# Nanobody variants against a SnoaL-like domain-containing protein

Target, a SnoaL-like domain-containing protein from Actinomycetes: MTEKDMKALVERMYAAAMAGDVDAVDEIFAPGFYSHPMGTTGVEAVKNAWREILARYPELRVEADQMVAEGDTVAVRASVYPRPGADGEPAALLEMMRVEDGRIAELWAASNVSLR

Starting nanobody, numbered sequentially rather than by an antibody scheme: QVQLQESGGGLVQPGGSLRLSCAASGFTFSISYMNWVRQAPEKGLEWVSAISGNGGNTYYKDSVKGRFTVSRDNAKNTLYLQMNSLKPEDAAQYYCAKSIFTSVGLRLYRGQGTQVTVSS

The two are predicted to dock like this:
């Protein structure tokens, strides 16, 4: 899988997450996907999270500002735009994803998003 | 592992004051946005206040603005909530909380809470 193909996969993931497209999760994520920030294994936690994000924060937006790829890993610097009525500046989200067999297998993240 | 422990609650009369504390460990406290949330009986969890990692930005629910002050001491890994001019509607279990947002999940960590009771 090329670096271009891996970046396209990650772009597809962000688009699906913002749309709450849980049907795409099995195509984007490996069955054994491990989430370091959540401490979970498998794709059901991702589906539940996308439903929850859409339901609770329908105006939340994540825009991938920069992607870099090395080996099997893609790192993303993203901007998270505030919910309506929030004060302060857009928050940063940094994510790193390991790709295996055309799917996201592992994810690390850090953010300073203030959730209400 | 993230650990949060609240203290400083108690019984006060209307108009009284309390200072809540939250001891934090298991994460890098000084770069983490921290929150105070509360829950009254038979009600959902209500956001109260937030503070940025360095303490430079503070945020308040409108109903507590001017009465409550959030602060932090990063050398002691401790979050504070000074509550003045307490009203009966402020009575609740108060929790300090650390939030995580990622593209694959939302999590709010909180401690066991500390009870604030306001009655004459």
């Amino acid at each position: 899988m090329t670096e271009k193909d891996m970046k396209a996969l990650v772009e597809r993931m962000y688009a699906a997450a913002m749309a709450g497209d849980v049907d795409a999760v099995d195509e984007i994520f490996a069955p054994g996907f491990y989430s370091h920030p959540m401490g979970t294994t498998g794709v059901e936690a991702v589906k539940n999270a996308w439903r929850e994000i859409l339901a609770r924060y329908p105006e939340l937006r994540v825009e991938a500002d920069q992607m870099v790829a090395e080996g099997d890993t893609v790192a993303v610097r993203a901007s998270v735009y505030p919910r309506p009525g929030a004060d302060g500046e857009p928050a940063a989200l940094l994510e790193m994803m390991r790709v295996e067999d055309g799917r996201i297998a592992e994810l690390w993240a850090a953010s300073n998003v203030s959730l209400r | 592992q993230v650990q949060l422990q609240e203290s400083g609650g108690g019984l006060v009369q209307p108009g009284g004051s309390l200072r809540l504390s939250c001891a934090a460990s298991g994460f890098t406290f000084s770069i983490s946005y921290m929150n105070w949330v509360r829950q009254a009986p038979e009600k959902g969890l209500e956001w109260v206040s937030a503070i940025s990692g360095n303490g430079g930005n503070t945020y308040y629910k409108d109903s507590v603005k001017g009465r409550f002050t959030v602060s932090r001491d990063n050398a002691k890994n401790t979050l504070y909530l000074q509550m003045n001019s307490l009203k009966p509607e402020d009575a609740a279990q108060y929790y300090c909380a650390k939030s995580i947002f990622t593209s694959v999940g939302l999590r709010l960590y909180r401690g066991q809470g500390t009870q604030v009771t306001v009655s004459s």

All structures and binding effects described here are computed predictions, and none has been measured.

## Around target M38 and R116

Q: Step 1. With the starting binder as the reference, is the CDR3 edit R107->N predicted to weaken or strengthen its grip on the target?

A: Weaken it, so the reference stays. Binder R107 lies against target M38 and hydrogen-bonds to its backbone. The shorter asparagine may be unable to reach that surface, but the variant cannot be placed reliably, so its contacts are unknown.

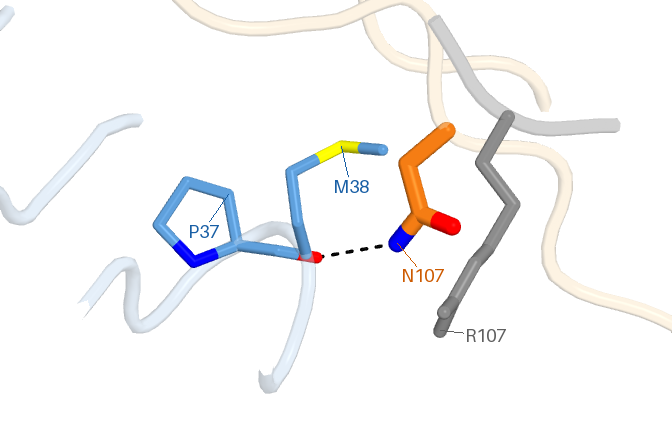
Binder edit R107->N beside target P37 and M38, with the old side chain gray, the new one orange and target residues blue. Here and below, any dashes link polar atoms that lie close in one sampled model; the description keeps to bonds found in a majority of the models.

Q: Step 2. Estimate whether A50->R, in CDR2, improves, impairs or maintains binding.

A: It likely maintains binding, and is not kept. Binder A50 only grazes target S114. Arginine reaches target R116, and binder R107 gains a hydrogen bond to the backbone of target P37. However, the edit brings two positive charges close together, which may cancel the benefit of the added contact.

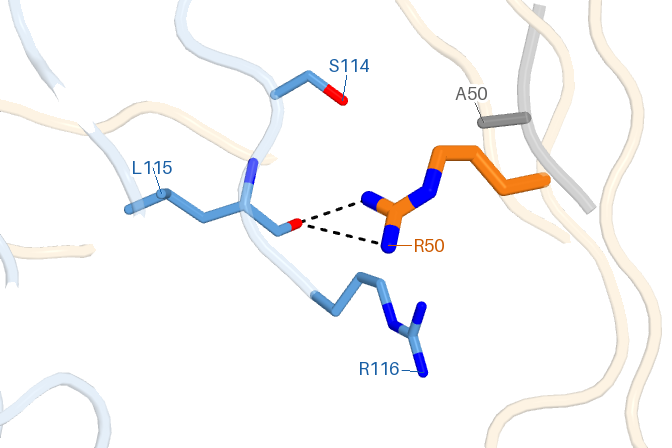
Binder edit A50->R beside target S114, L115 and R116.

## The target's G88 loop and I53 helix

Q: Step 3. Which direction does predicted binding move with I31->D, in CDR1?

A: Sharply upward, and this variant becomes the reference. Binder I31 has no lasting contact, whereas aspartate rests against target G88. Nearby, binder Y33 gains a backbone hydrogen bond to target S114 and contacts with L115 and R116. Binder W47 and R107 lose their packing against target R116 and M38, respectively. Replacing an unused hydrophobic side chain with a small polar one may help CDR1 settle against the target's C-terminal tail.

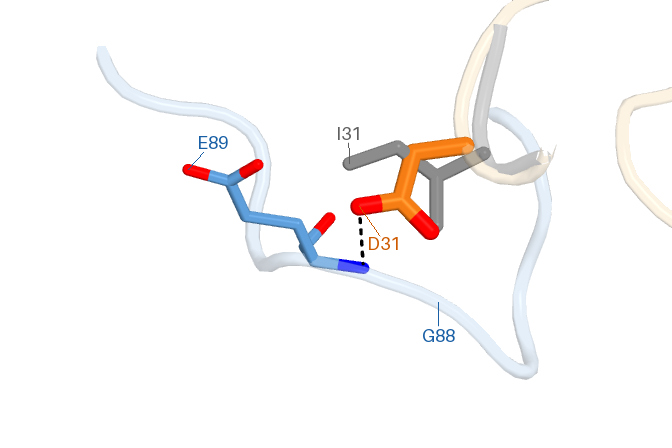
Binder edit I31->D near target G88 and E89, with the old binder laid onto the new pose.

Q: Step 4. Could you say whether L106->V, in CDR3, is expected to favor binding?

A: Yes, it is favorable, and the reference now carries D31 and V106. Binder L106 touches target E52, I53 and Y57, while valine sits against I53 and L115. Binder Y33, S99 and I100 also pick up contacts with target G85, L115 and N112, respectively. The shorter side chain plausibly lets the loop fit closer to the tail while retaining hydrophobic contact with the helix.

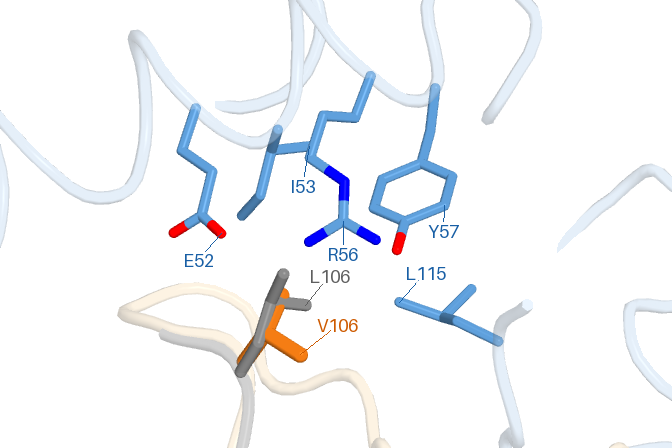
Binder edit L106->V among target E52, I53, R56, Y57 and L115.

## Target P37, the P84 loop and the tail

Q: Step 5. Does R107->W weaken or strengthen the modelled grip?

A: It weakens it greatly, and is dropped. In the reference, binder R107 leans on target P37. A broad, rigid indole may not fit where a flexible arginine does, although there is no trustworthy model of this complex to confirm that.

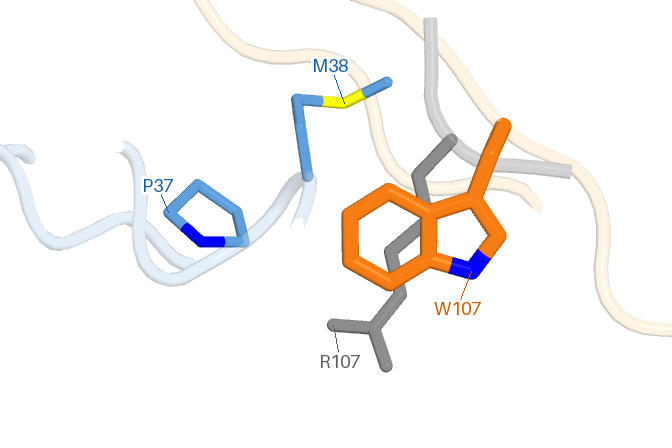
Binder edit R107->W beside target P37 and M38.

Q: Step 6. Estimate whether Y33->P, in CDR1, improves, impairs or maintains binding.

A: It likely impairs binding, so tyrosine stays. Binder Y33 spans target P84, G85 and A86 on one side and S114, L115 and R116 on the other. Proline touches only the latter group and loses the backbone hydrogen bond to S114. Binder N54 also lets go of target D87, and binder N35 stops packing against target R116. New contacts from binder W47 to target R56 and from binder K98 to target S114 apparently cannot make up for detaching from the P84 loop.

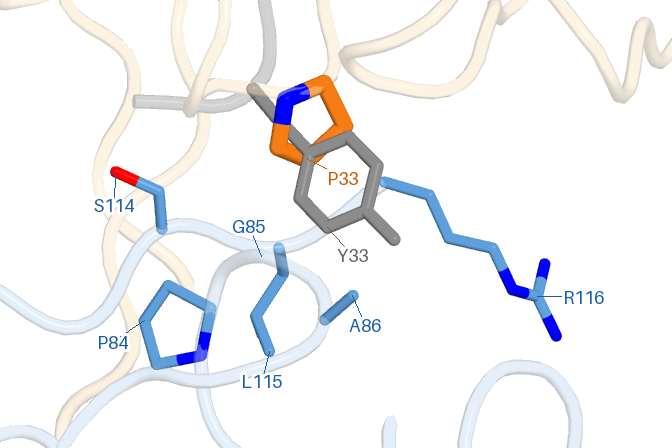
Binder edit Y33->P between target P84 to A86 and S114 to R116.

Q: Step 7. Which way does computed binding move with Y33->I?

A: It stays about flat, and the reference stands. Isoleucine gives up target P84 but retains G85, A86 and the tail contacts, including the backbone hydrogen bond to S114. Binder S52 adds a hydrogen bond to target D87. An aromatic ring seems unnecessary for bridging loop and tail.

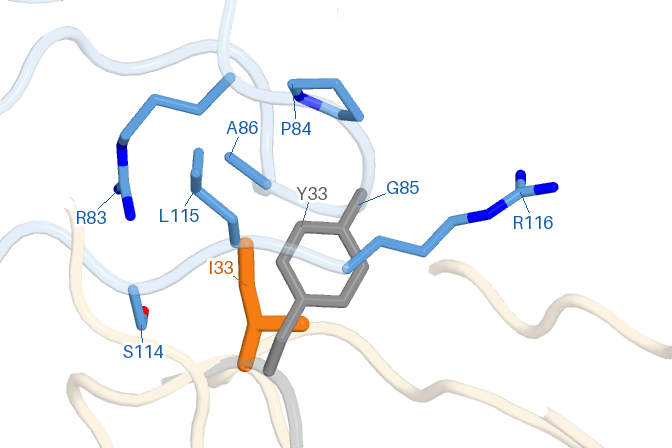
Binder edit Y33->I between target R83 to A86 and S114 to R116.

Q: Step 8. Is D31->S a favorable edit for predicted binding?

A: It is neutral, and D31 is retained. In the current reference, binder D31 only brushes target E89 and S114, and serine does the same. This suggests that the gain in step 3 owes more to exchanging isoleucine for a small polar residue than to the negative charge.

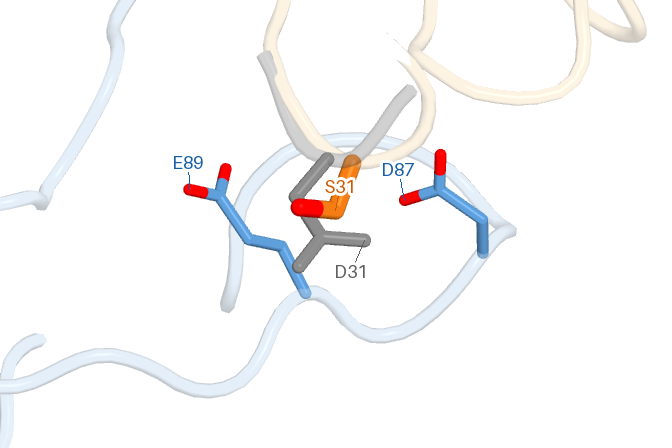
Binder edit D31->S near target D87 and E89.

Q: Step 9. Would you expect Y33->L to weaken or strengthen the grip?

A: Neither: the predicted grip is essentially unchanged, and Y33 stays. Leucine keeps only target G85 and R116 and lacks the backbone hydrogen bond to S114. Binder S52 and N57 gain hydrogen bonds to target D87, which may compensate. Losing the S114 bond is therefore unlikely to explain the proline result by itself.

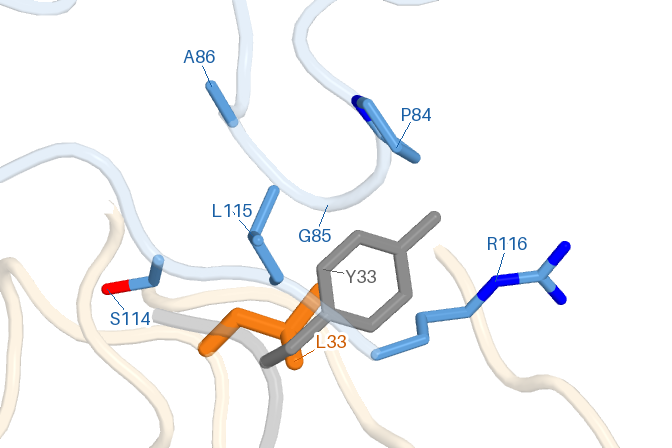
Binder edit Y33->L between target P84 to A86 and S114 to R116.

## The hydrophobic pocket and its surroundings

Q: Step 10. Estimate whether F101->L, in CDR3, improves, impairs or maintains binding.

A: It likely maintains binding, and is not adopted. Binder F101 occupies a pocket lined by target M18, I53, L60, V62, V80, L93, V113 and L115. Leucine misses M18, V62 and L93 but keeps the rest, along with backbone hydrogen bonds to target S111 and V113. Binder S99 and I100 lose their packing against target L115 and N112. A somewhat smaller hydrophobic group appears to fill the pocket adequately.

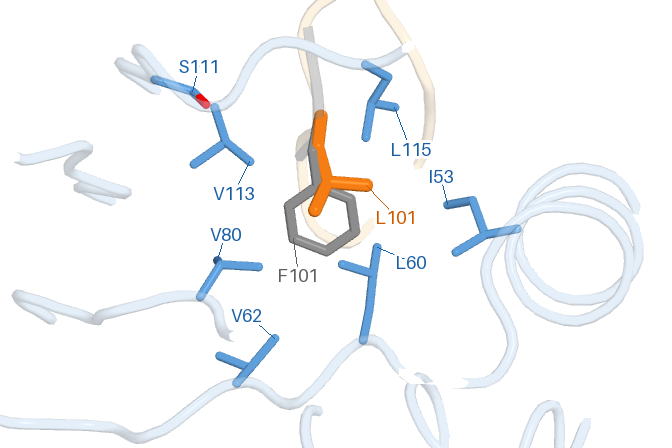
Binder edit F101->L among target I53, L60, V62, V80, S111, V113 and L115.

Q: Step 11. In which direction does Y33->E move predicted binding?

A: Steeply downward, so the reference holds. Glutamate forms a salt bridge with target R116 and touches S114, but gives up tyrosine's contacts with L115 and the P84 loop. Binder N35 loses its hold on the tail, and binder N54 its backbone hydrogen bond to target D87, although binder W47 and S99 gain tail contacts. The charge pair seems a poor substitute for a largely nonpolar side chain joining loop and tail.

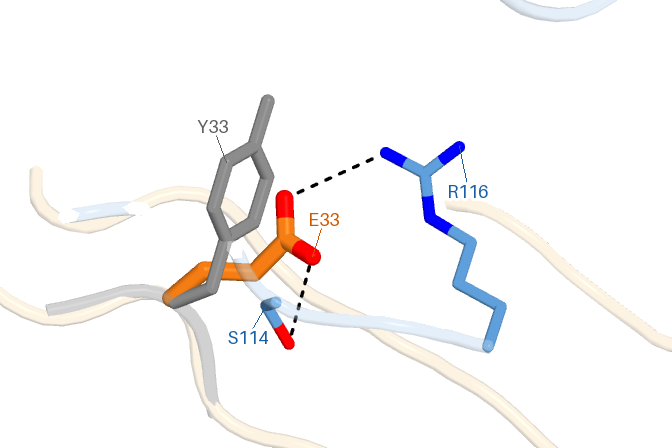
Binder edit Y33->E beside target S114 and R116, with the old binder laid onto the new pose.

Q: Step 12. Could you say whether R107->V favors binding in the model?

A: It is neither favorable nor harmful, and R107 stays. Valine rests on target P37 as arginine does, while binder I100 loses contact with target N112. Positive charge thus looks dispensable. Set beside asparagine and tryptophan, this suggests that the site suits aliphatic carbon without a bulky ring.

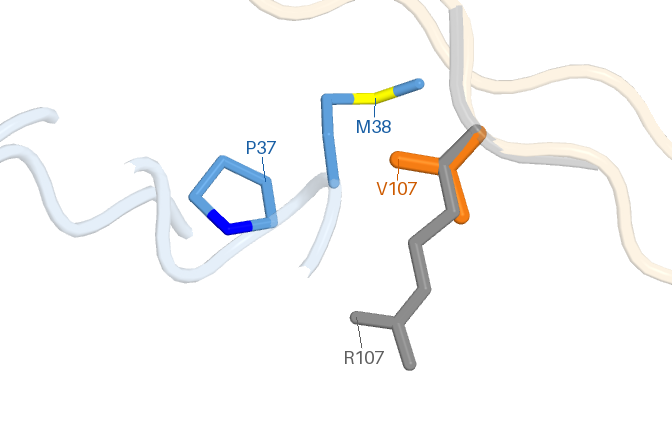
Binder edit R107->V beside target P37 and M38.

Q: Step 13. Is F101->N predicted to weaken or strengthen the binder's hold?

A: Weaken it severely, and the edit is discarded. Asparagine has none of phenylalanine's pocket contacts or backbone hydrogen bonds and touches only target S114. The binder shifts, and its Y33 loses target P84, G85 and the hydrogen bond to S114. A small polar amide probably cannot repay the cost of shedding water to enter so oily a pocket.

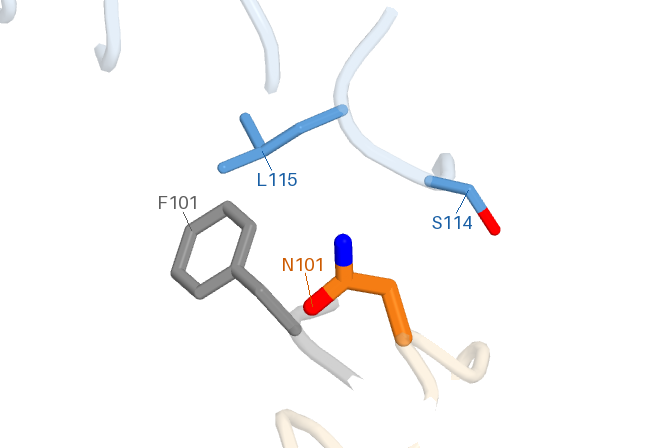
Binder edit F101->N near target S114 and L115, with the old binder laid onto the new pose.

## Along the target's tail and D87

Q: Step 14. Estimate whether K98->H, at the base of CDR3, improves, impairs or maintains binding.

A: It likely maintains binding, leaving the reference as it is. Binder K98 has no persistent partner, and histidine merely skims target S114, while binder A50 loses contact with target R116. Neither side chain at position 98 seems engaged enough to matter much.

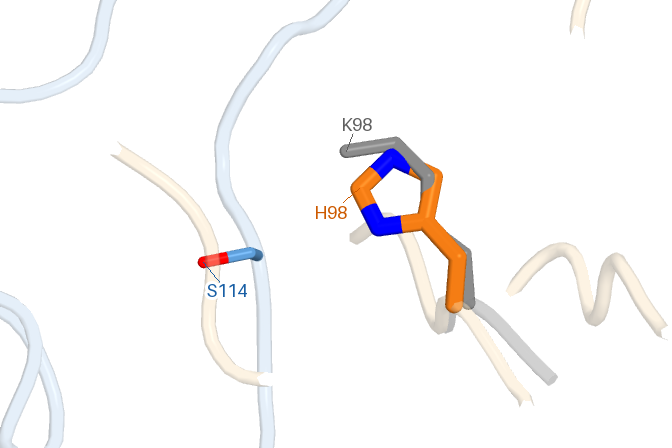
Binder edit K98->H near target S114.

Q: Step 15. Which way does modelled binding move with N35->L, in CDR1?

A: Upward, and L35 joins D31 and V106 in the reference. Binder N35 hydrogen-bonds to the backbone of target L115 and lies against R116. Leucine keeps only the R116 contact, and binder S99 also stops packing against target L115. These losses do not explain the gain. Possibly leucine better suits the aliphatic stem of the arginine and is easier to bury than an amide.

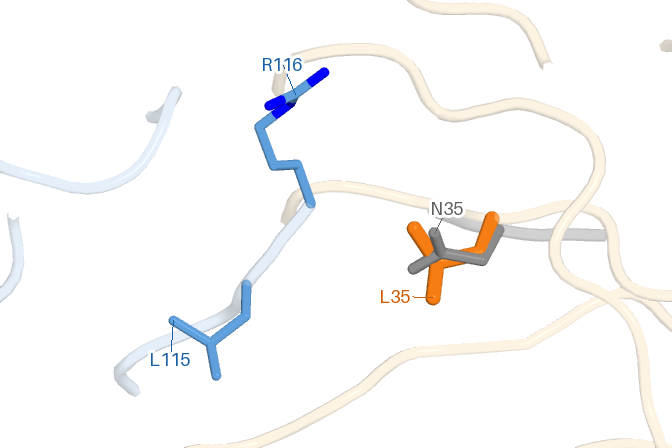
Binder edit N35->L beside target L115 and R116.

Q: Step 16. Is N54->H, in CDR2, expected to be favorable for binding?

A: It comes out neutral, and N54 remains. Binder N54 touches target D87 and hydrogen-bonds to it through both backbone and side chain. Histidine keeps the contact without either bond. Those bonds may be worth little overall, since water can satisfy the same groups.

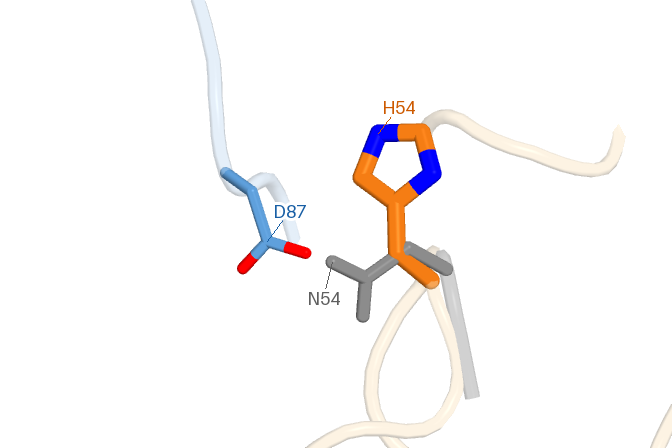
Binder edit N54->H beside target D87.

## Between target P37 and A109

Q: Step 17. Does T102->A, in CDR3, weaken or strengthen the predicted grip?

A: It weakens it greatly, so threonine stays. Binder T102 touches both target P37 and A109, while alanine reaches only P37. Farther away, binder Y33 loses target L115, R116 and its hydrogen bond to S114, while binder W47 picks up target R116 and binder R107 picks up target M38. Threonine may help seat CDR3 in a way that also positions CDR1.

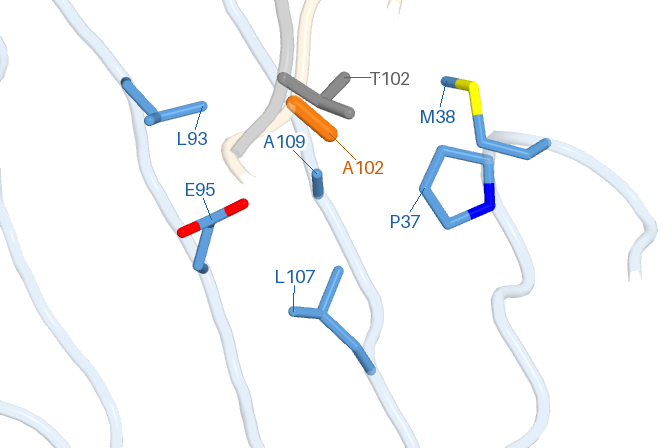
Binder edit T102->A among target P37, M38, L93, E95, L107 and A109.

Q: Step 18. Estimate whether T102->R improves, impairs or maintains binding.

A: It likely impairs binding severely, and is set aside. The binder adopts a different pose, in which arginine leaves target P37 and A109 and makes only glancing contact with S111 and S114. The space that holds threonine probably cannot take a long, charged side chain.

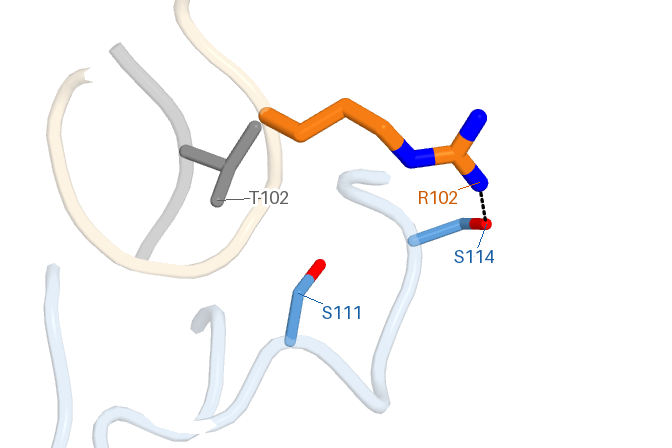
Binder edit T102->R near target S111 and S114, with the old binder laid onto the new pose.

Q: Step 19. Which direction does predicted binding move with T102->I?

A: Far downward, and the reference is unchanged. Isoleucine keeps target P37 and A109 and adds M38 and L93. However, binder F101 loses target M18 and L93, and binder V106 loses target I53. Isoleucine branches as threonine does but is larger and has no hydroxyl, so it may gain its own contacts at the expense of the loop's fit.

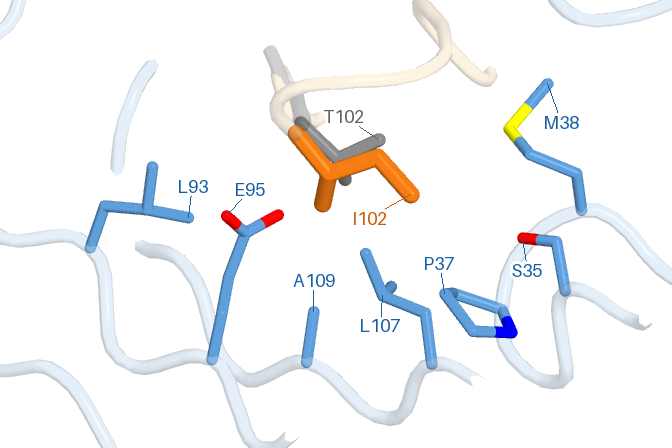
Binder edit T102->I among target S35, P37, M38, L93, E95, L107 and A109.

## The whole interface

The best design of the series is the variant from step 15, which carries I31->D, L106->V and N35->L. It is predicted to bind far better than the starting nanobody, and its interface is modelled with confidence.

Its sequence: QVQLQESGGGLVQPGGSLRLSCAASGFTFSDSYMLWVRQAPEKGLEWVSAISGNGGNTYYKDSVKGRFTVSRDNAKNTLYLQMNSLKPEDAAQYYCAKSIFTSVGVRLYRGQGTQVTVSS

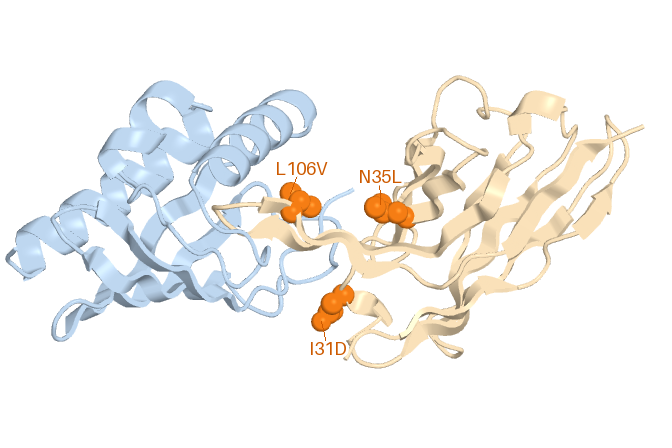
The final complex, with the target pale blue, the binder pale orange and the side chains that differ from the start as orange spheres.

The predictions favor a binder anchored by CDR3. Binder position 101 needs a sizeable hydrophobic side chain, phenylalanine or leucine, for the pocket around target I53, L60 and V80. Position 102 favors threonine over every alternative tried. Valine does better than leucine at 106, and either arginine or valine serves at 107 against target P37. Binder S103 hydrogen-bonds to target W50 and E95, and binder V104 nestles among target F29, F33, V46 and L107, but neither is varied here, so their tolerance is unknown.

Against the target's tail and P84 loop, the predictions favor a small polar residue at binder position 31, tyrosine, isoleucine or leucine at 33, and leucine over asparagine at 35. The edits tried at 50, 54 and 98 make little difference.

They disfavor isoleucine at binder position 31, proline or glutamate at 33, asparagine at 101, alanine, arginine or isoleucine at 102, and asparagine or tryptophan at 107. They also argue against adding a salt bridge or extra packing at one position when it unsettles the contacts around it.